A binder for the DUF2141 domain-containing protein from Prevotellaceae faces a mixed surface: strands and loops where hydrophobic side chains lie among lysines, a glutamate and polar backbone groups. Covering the oily parts is favorable, but any polar group that loses its water in the process needs a new partner.

The target sequence: MKKIMLSATLLMLFSCATFAQNLEITISGIRNSKGKILLMIESDNLKTPNKYMSEITGKSCNFVLNNIQEGTYKISAFHDENGNYEIDKDEKGIPTEGFILKTIKINKTDLVSKKDTKIDTKLFYPKTAE

The starting binder, a 75-residue minibinder: EELKEDEKDKKIALSLLYKAQSYLENSKDNSEAYKKLKKIAEKYSKLAKKSPGPEAAFYSLKLMRDFYDVEEEEQ

The two are predicted to dock like this:
Amino acid sequence: MKKIMLSATLLMLFSCATFAQNLEITISGIRNSKGKILLMIESDNLKTPNKYMSEITGKSCNFVLNNIQEGTYKISAFHDENGNYEIDKDEKGIPTEGFILKTIKINKTDLVSKKDTKIDTKLFYPKTAE
Amino acid sequence: EELKEDEKDKKIALSLLYKAQSYLENSKDNSEAYKKLKKIAEKYSKLAKKSPGPEAAFYSLKLMRDFYDVEEEEQ
């Protein structure tokens, strides 16, 4: 009985020091369900790039990076439509598949808000699928 | 308006595409920016060629990112 009450008090104290900030990224504007989405997240706060691959079940894909800190995050992605693990290019070297190159900053105030940071970013397709 | 951000992303993507195209066709440009881009392209093209499928794709993505970062620095 008494030890349970002491544990509840300690949990309340630890709750004041706990953080639970996530970065949620939605990649939208996916033009077809072929292939996969590849995502890379880079930051000075990450020892190595975080790399993700996702099947496509709709017009968007969702990714979560847990336990983020303030800093600059570089979000790079592409839609590998034919599954060859290459960024396909036309005869002039222009990519033919959809991609994202975005940079965001996460400030201290964003982390204090108690809400996950949510980014919605849309694939850009240089060429129309014909 | 929300379309404003989409237009910025399109501008950035087109600038990157034109820079990559310019590098491939006009590699005789002697500016420091283009010398830097040439070194970046040679490095990651070699790594992509020697790597298994998913890793090669991430090297290609890194190449595109680094081209964009050079373009931002030049502005």

All structures and effects here come from computer prediction, and none has been confirmed by experiment. Each variant is made from the template, the best design so far, and compared with it. The first template is the starting binder, which meets the target through its third helix.

The first variant combines K10T, L17I and M64L. The binder's M64 lies against target I87 and F99, while its K10 and L17, in the first helix, make no steady contact. Is it predicted to be a stronger binder? No, it is expected to bind about as well, so the template stays. L64 keeps both partners, T10 meets target F99 and F124, and I17 grazes F99 and L101. The pose shifts, bringing binder D6, L14 and Y18 to target K102, F99 and I94, respectively. Why these additions bring no gain is unclear.

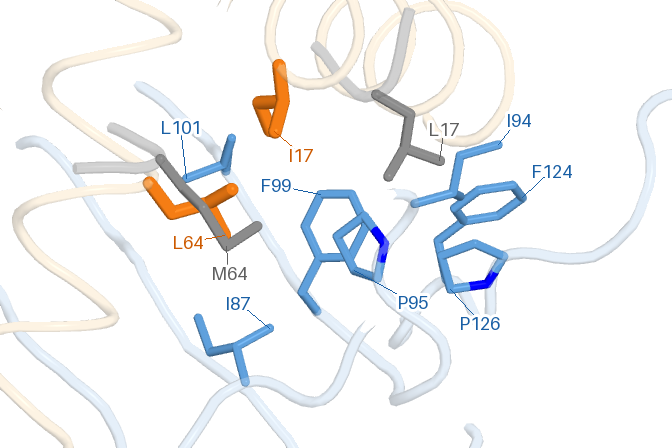
M64L and L17I near target I87, F99 and L101, with old side chains in gray, new ones in orange and target residues in blue. In every panel, a dashed line is a polar contact in that particular model; the discussion ignores those that don't recur across predictions.

Next come I12L, E25A and F58T. Of the three old residues, only F58 holds steady contacts, with target L38, M40 and K51. Is this variant predicted to bind worse? Yes, far worse, and it has no reliable pose. A small, polar threonine probably cannot cover the surface that the ring did, although the other replacements may contribute.

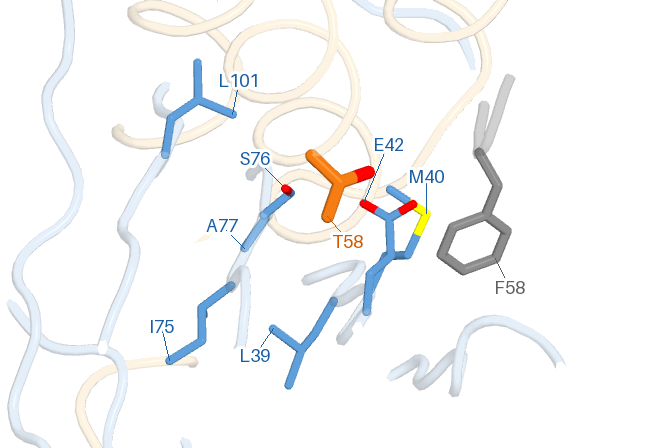
F58T, overlaid on the template's pose, with target M40, E42 and S76.

Q21M changes a residue with no steady contact, F58Y adds a hydroxyl to that same ring, and D69E lengthens the acid paired with target K74. Is the predicted result an upgrade or a downgrade? A downgrade, with the binder's placement uncertain. The hydroxyl may be unwelcome beside hydrophobic side chains, but its effect is not isolated.

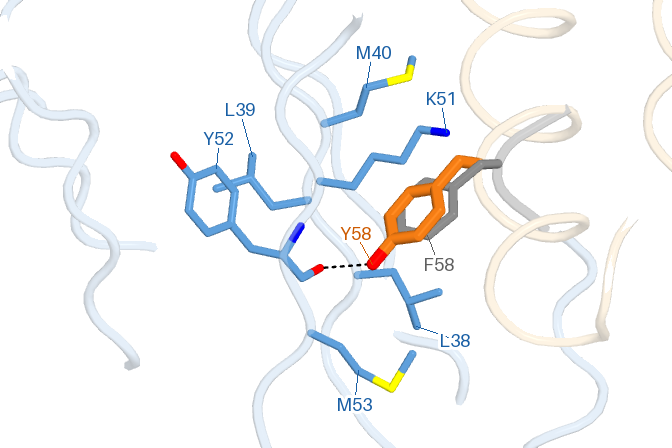
F58Y beside target L38, M40 and K51.

D6F alters a loop residue with no steady contact, and E55R reverses the charge facing target K51. They come with R65N, at an arginine that lies along target K74 and L101 and hydrogen-bonds to S76, T103 and the backbone of I75 and K102. Is this variant expected to bind more strongly? No, far more weakly, and no dependable complex emerges. Asparagine is probably too short to span that network, and R55 may repel the lysine.

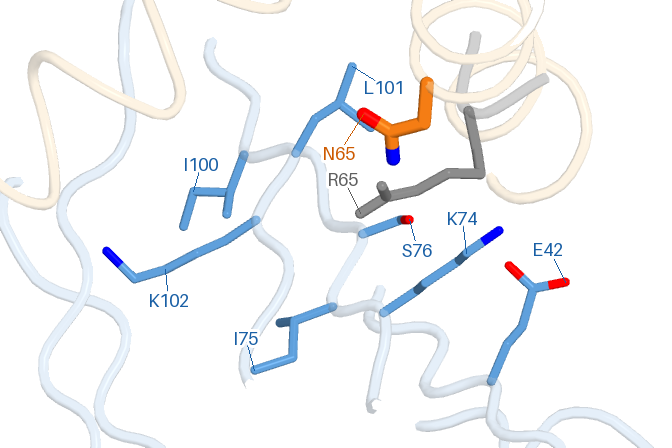
R65N, overlaid on the template's pose, with target K74, I75, S76 and K102.

S60F enlarges a serine that only brushes target I87. Is predicted binding going to suffer? Yes, severely, and the binder finds no settled position. This lone replacement accounts for the loss, probably because there is no room for a ring, either against the target or within the binder.

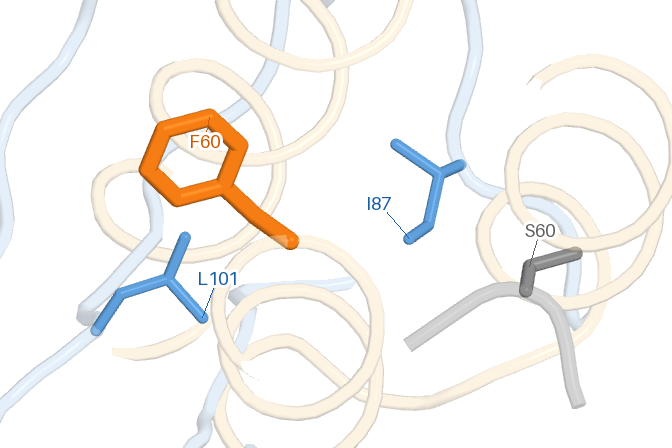
S60F, overlaid on the template's pose, with target I87 and L101.

L17I, at a position with no steady contact, now joins F58Y, on the ring over target M40, and R65M, at the hydrogen-bonding arginine. Upgrade or downgrade for predicted binding? A large downgrade, without a trustworthy pose. L17I was tolerated in the first variant, so suspicion falls on the other two. Methionine keeps much of arginine's length but cannot donate its hydrogen bonds.

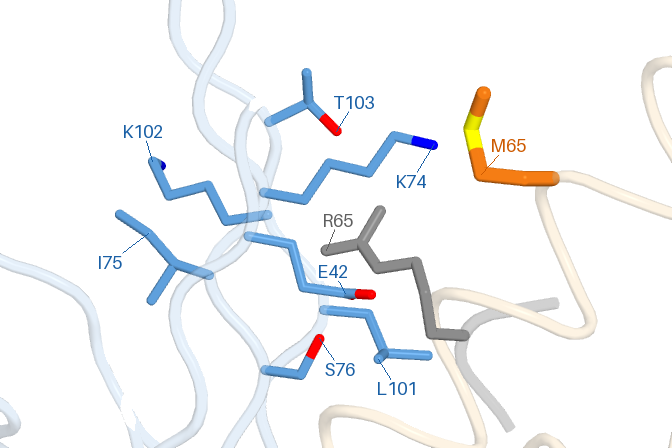
R65M, overlaid on the template's pose, with target I75, S76, K102 and T103.

F58R alone puts arginine in place of the ring touching target L38, M40 and K51. Is this a stronger binder in the prediction? No, a far weaker one, with no clear docking position. This result isolates position 58. A positive charge probably suits neither the hydrophobic patch nor the neighboring lysine.

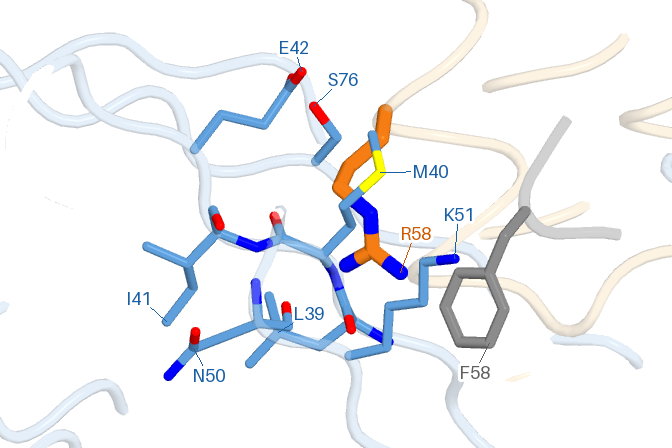
F58R, overlaid on the template's pose, with target M40, E42 and K51.

Another variant carries Q21D, F58Y and K62Y. Q21 has no steady partner, F58 covers target L38 and M40, and K62 lies on M40 while forming a salt bridge with E42. Is it expected to bind worse? Yes, much worse, and its placement is unresolved. Tyrosine cannot keep that salt bridge, which may compound any cost of F58Y.

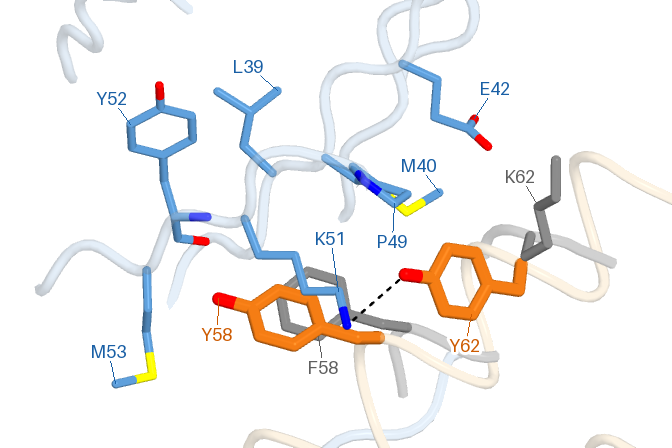
F58Y and K62Y with target M40, E42 and K51.

L17Y enlarges a residue with no steady contact, A57S adds a hydroxyl where alanine meets target Y85, and K62R keeps the positive charge beside target E42. Is the computed effect an upgrade or a downgrade? A steep downgrade, with no convincing pose. The two replacements at the interface look mild, and the original contacts do not reveal the cause.

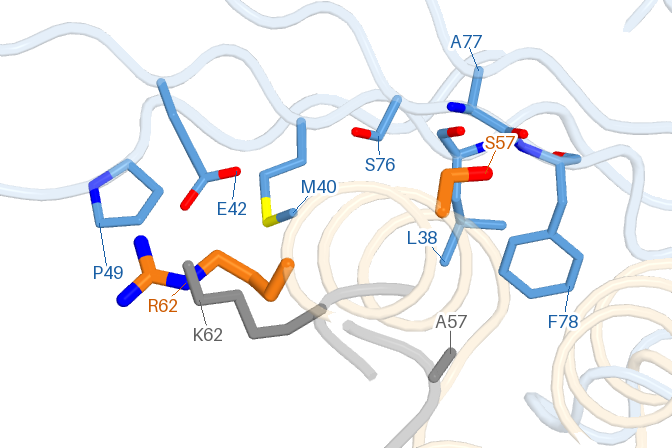
K62R and A57S, overlaid on the template's pose, with target M40, E42 and F78.

E25F changes a residue with no steady contact, while P54K and A57L change two that rest on target Y85. Is stronger binding predicted? No, far weaker binding, with the complex poorly defined. Longer side chains may crowd the tyrosine, though no single replacement can be blamed.

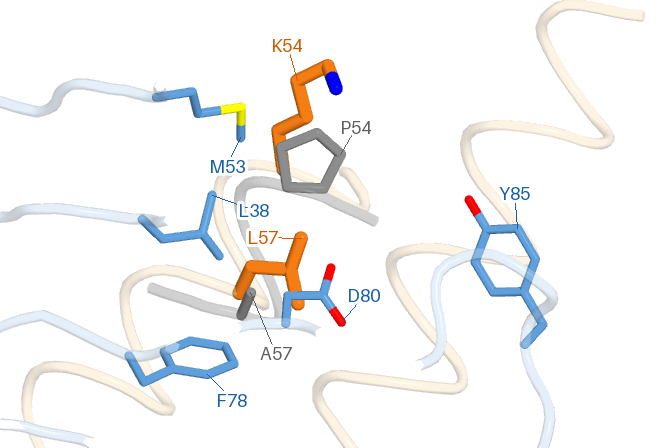
A57L and P54K with target M53, F78 and Y85.

Now take D6L, P54M and D69P. D6 lacks a steady partner, P54 touches target Y85, and D69 pairs with target K74. Is this variant modelled as binding worse? Yes, by a wide margin, and no pose can be trusted. Proline at 69 removes the charge and may distort the helix, while methionine at 54 could fit Y85 less snugly.

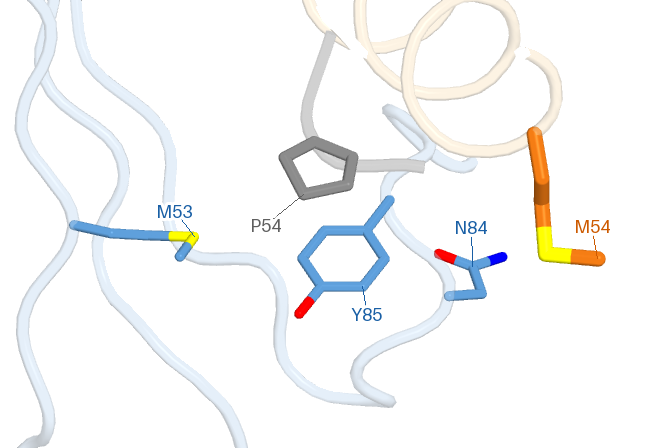
P54M, overlaid on the template's pose, with target M53, N84 and Y85.

K10E alters a lysine with no steady contact, A57P the alanine against target Y85, and F58I the ring on target L38, M40 and K51. Is that a predicted upgrade or downgrade? A large downgrade, again without a reliable placement. Proline may strain the helix, and isoleucine, though hydrophobic, lacks the ring's broad face.

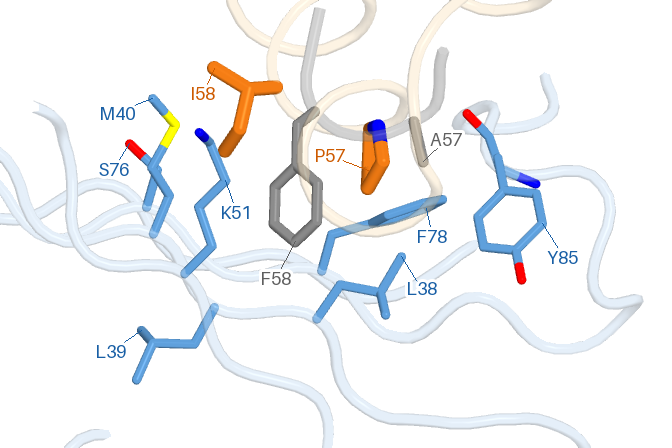
F58I and A57P with target L38, M40, K51 and Y85.

L14Y and Y18K change two first-helix residues that have no steady contacts, and S60G trims the serine that skims target I87. Is this variant predicted to be a stronger binder? Yes, stronger, and it becomes the template with all three replacements. The pose shifts: Y14 nestles among target I94, F99, F124 and P126, and K18 rests on I94. G60 still only grazes I87, but binder L61 now reaches that residue and binder M64 reaches target L101. The tyrosine plausibly anchors the first helix, and glycine may allow a closer approach, but their shares cannot be separated.

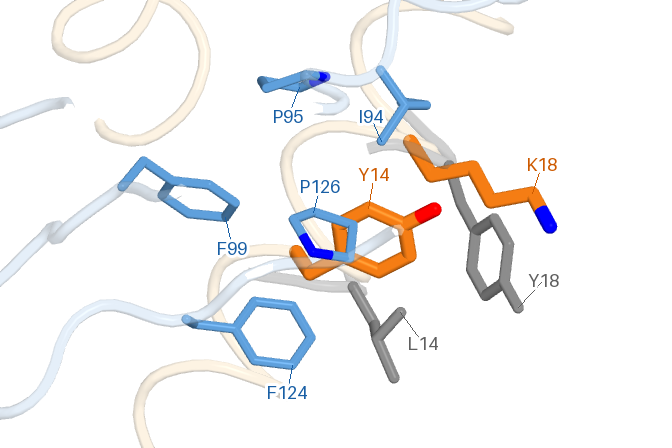
L14Y and Y18K with target I94, F99, F124 and P126.

In this template, Q21 lies against target K92 and G93, E25 lightly touches target E91 and K92, and R65 keeps its hydrogen bonds. Are Q21E, E25R and R65E together expected to worsen binding? Yes, greatly, leaving no credible pose. Glutamate cannot donate hydrogen bonds to backbone carbonyls, so losing R65 is a likely cause. Every variant lacking it fares badly, although each also has other changes.

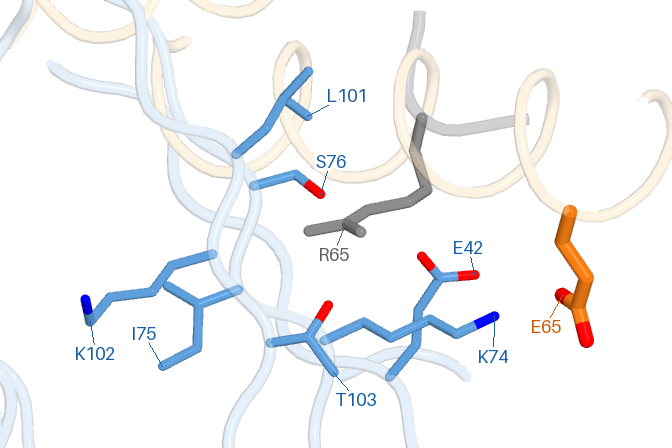
R65E, overlaid on the template's pose, with target K74, I75, S76 and K102.

K10T is now tried alone, on a lysine that touches target K122 and F124 and hydrogen-bonds to the backbone of K122. For predicted binding, is it an upgrade or a downgrade? Neither; it is a sideways move, and the template is unchanged. T10 sits against target F99 and F124, apparently trading the lysine's contacts for others of similar worth.

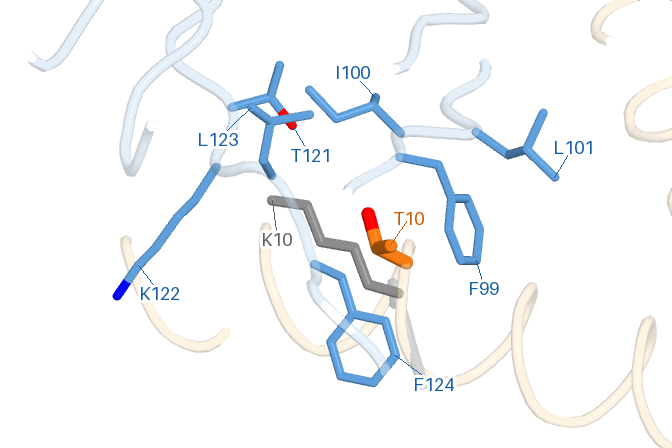
K10T with target F99, K122 and F124.

D9E and D69E lengthen the acids that form salt bridges with target K102 and K74, respectively, and K10T again replaces the lysine at target K122 and F124. Is the trio expected to bind more strongly? Yes, and all three enter the template. E9 lies along target L101, K102 and T103, hydrogen-bonding to both the backbone and side chain of T103. T10 touches target F99, I100 and F124 and hydrogen-bonds to the backbone of L101. E69 keeps its salt bridge, and binder E7 gains contact with target K122. The new hydrogen bonds probably fasten the first helix to this strand. K10T alone was neutral, so the gain seems to need at least one of the longer acids. D69E also appeared in a weaker variant, making its own value uncertain.

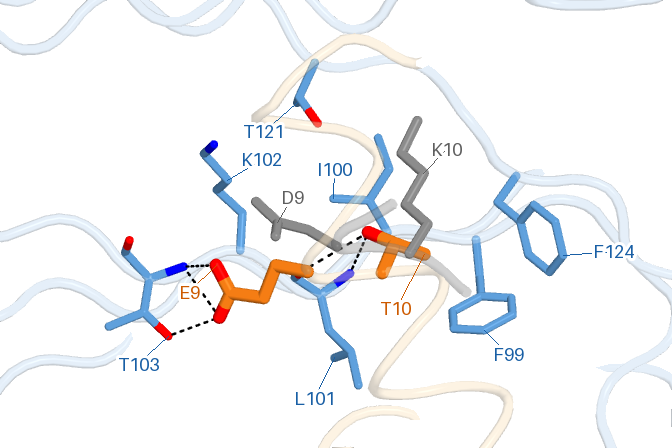
K10T and D9E with target F99, L101, K102 and T103.

E25N puts a shorter, neutral amide in place of a glutamate now resting on target K92. Is this variant predicted to bind worse? No, better, and the replacement is kept. N25 hydrogen-bonds to the backbone of K92, probably because an amide can donate a hydrogen bond where a carboxylate cannot. That appears to outweigh a lost contact between binder M64 and target P95.

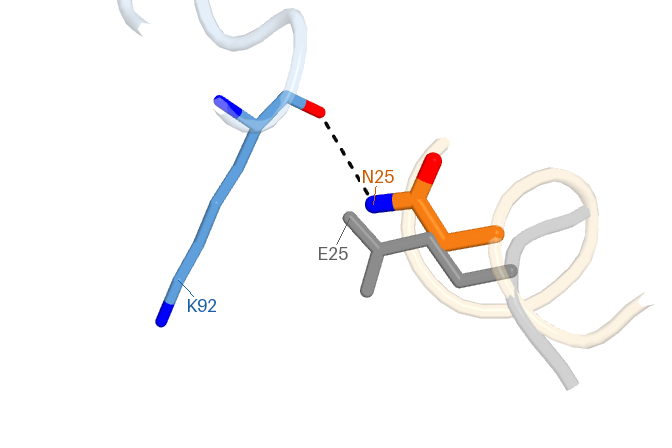
E25N beside target K92.

This variant is the best overall, carrying D9E, K10T, L14Y, Y18K, E25N, S60G and D69E. It has a confidently modelled interface and is predicted to bind far better than the starting binder.

Its sequence: EELKEDEKETKIAYSLLKKAQSYLNNSKDNSEAYKKLKKIAEKYSKLAKKSPGPEAAFYGLKLMRDFYEVEEEEQ

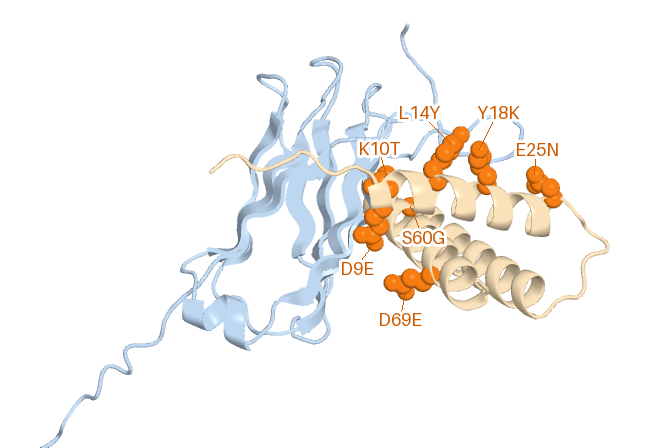
The whole final complex, with the target in pale blue, the binder in pale orange and the side chains that differ from the start as orange spheres.

For this target, the predictions favor two binder helices working together. On the third helix, they favor phenylalanine at 58 over target L38 and M40, arginine at 65 for hydrogen bonds to the strands, and compact residues at 54, 57 and 60. The best design also keeps hydrophobic L61, M64 and Y68 against the target, K62 on target M40, and acids at 55 and 69 facing target K51 and K74. On the first helix, the favored set is tyrosine at 14 against target I94, F99, F124 and P126, with glutamate at 9, threonine at 10 and asparagine at 25 hydrogen-bonding to the target's backbone. The clearest things to avoid are bulk at 60 and positive charge at 58. Less certainly, because they were tried only in combination, the predictions disfavor other substitutes for F58, any replacement of R65 or K62, and new prolines in the third helix.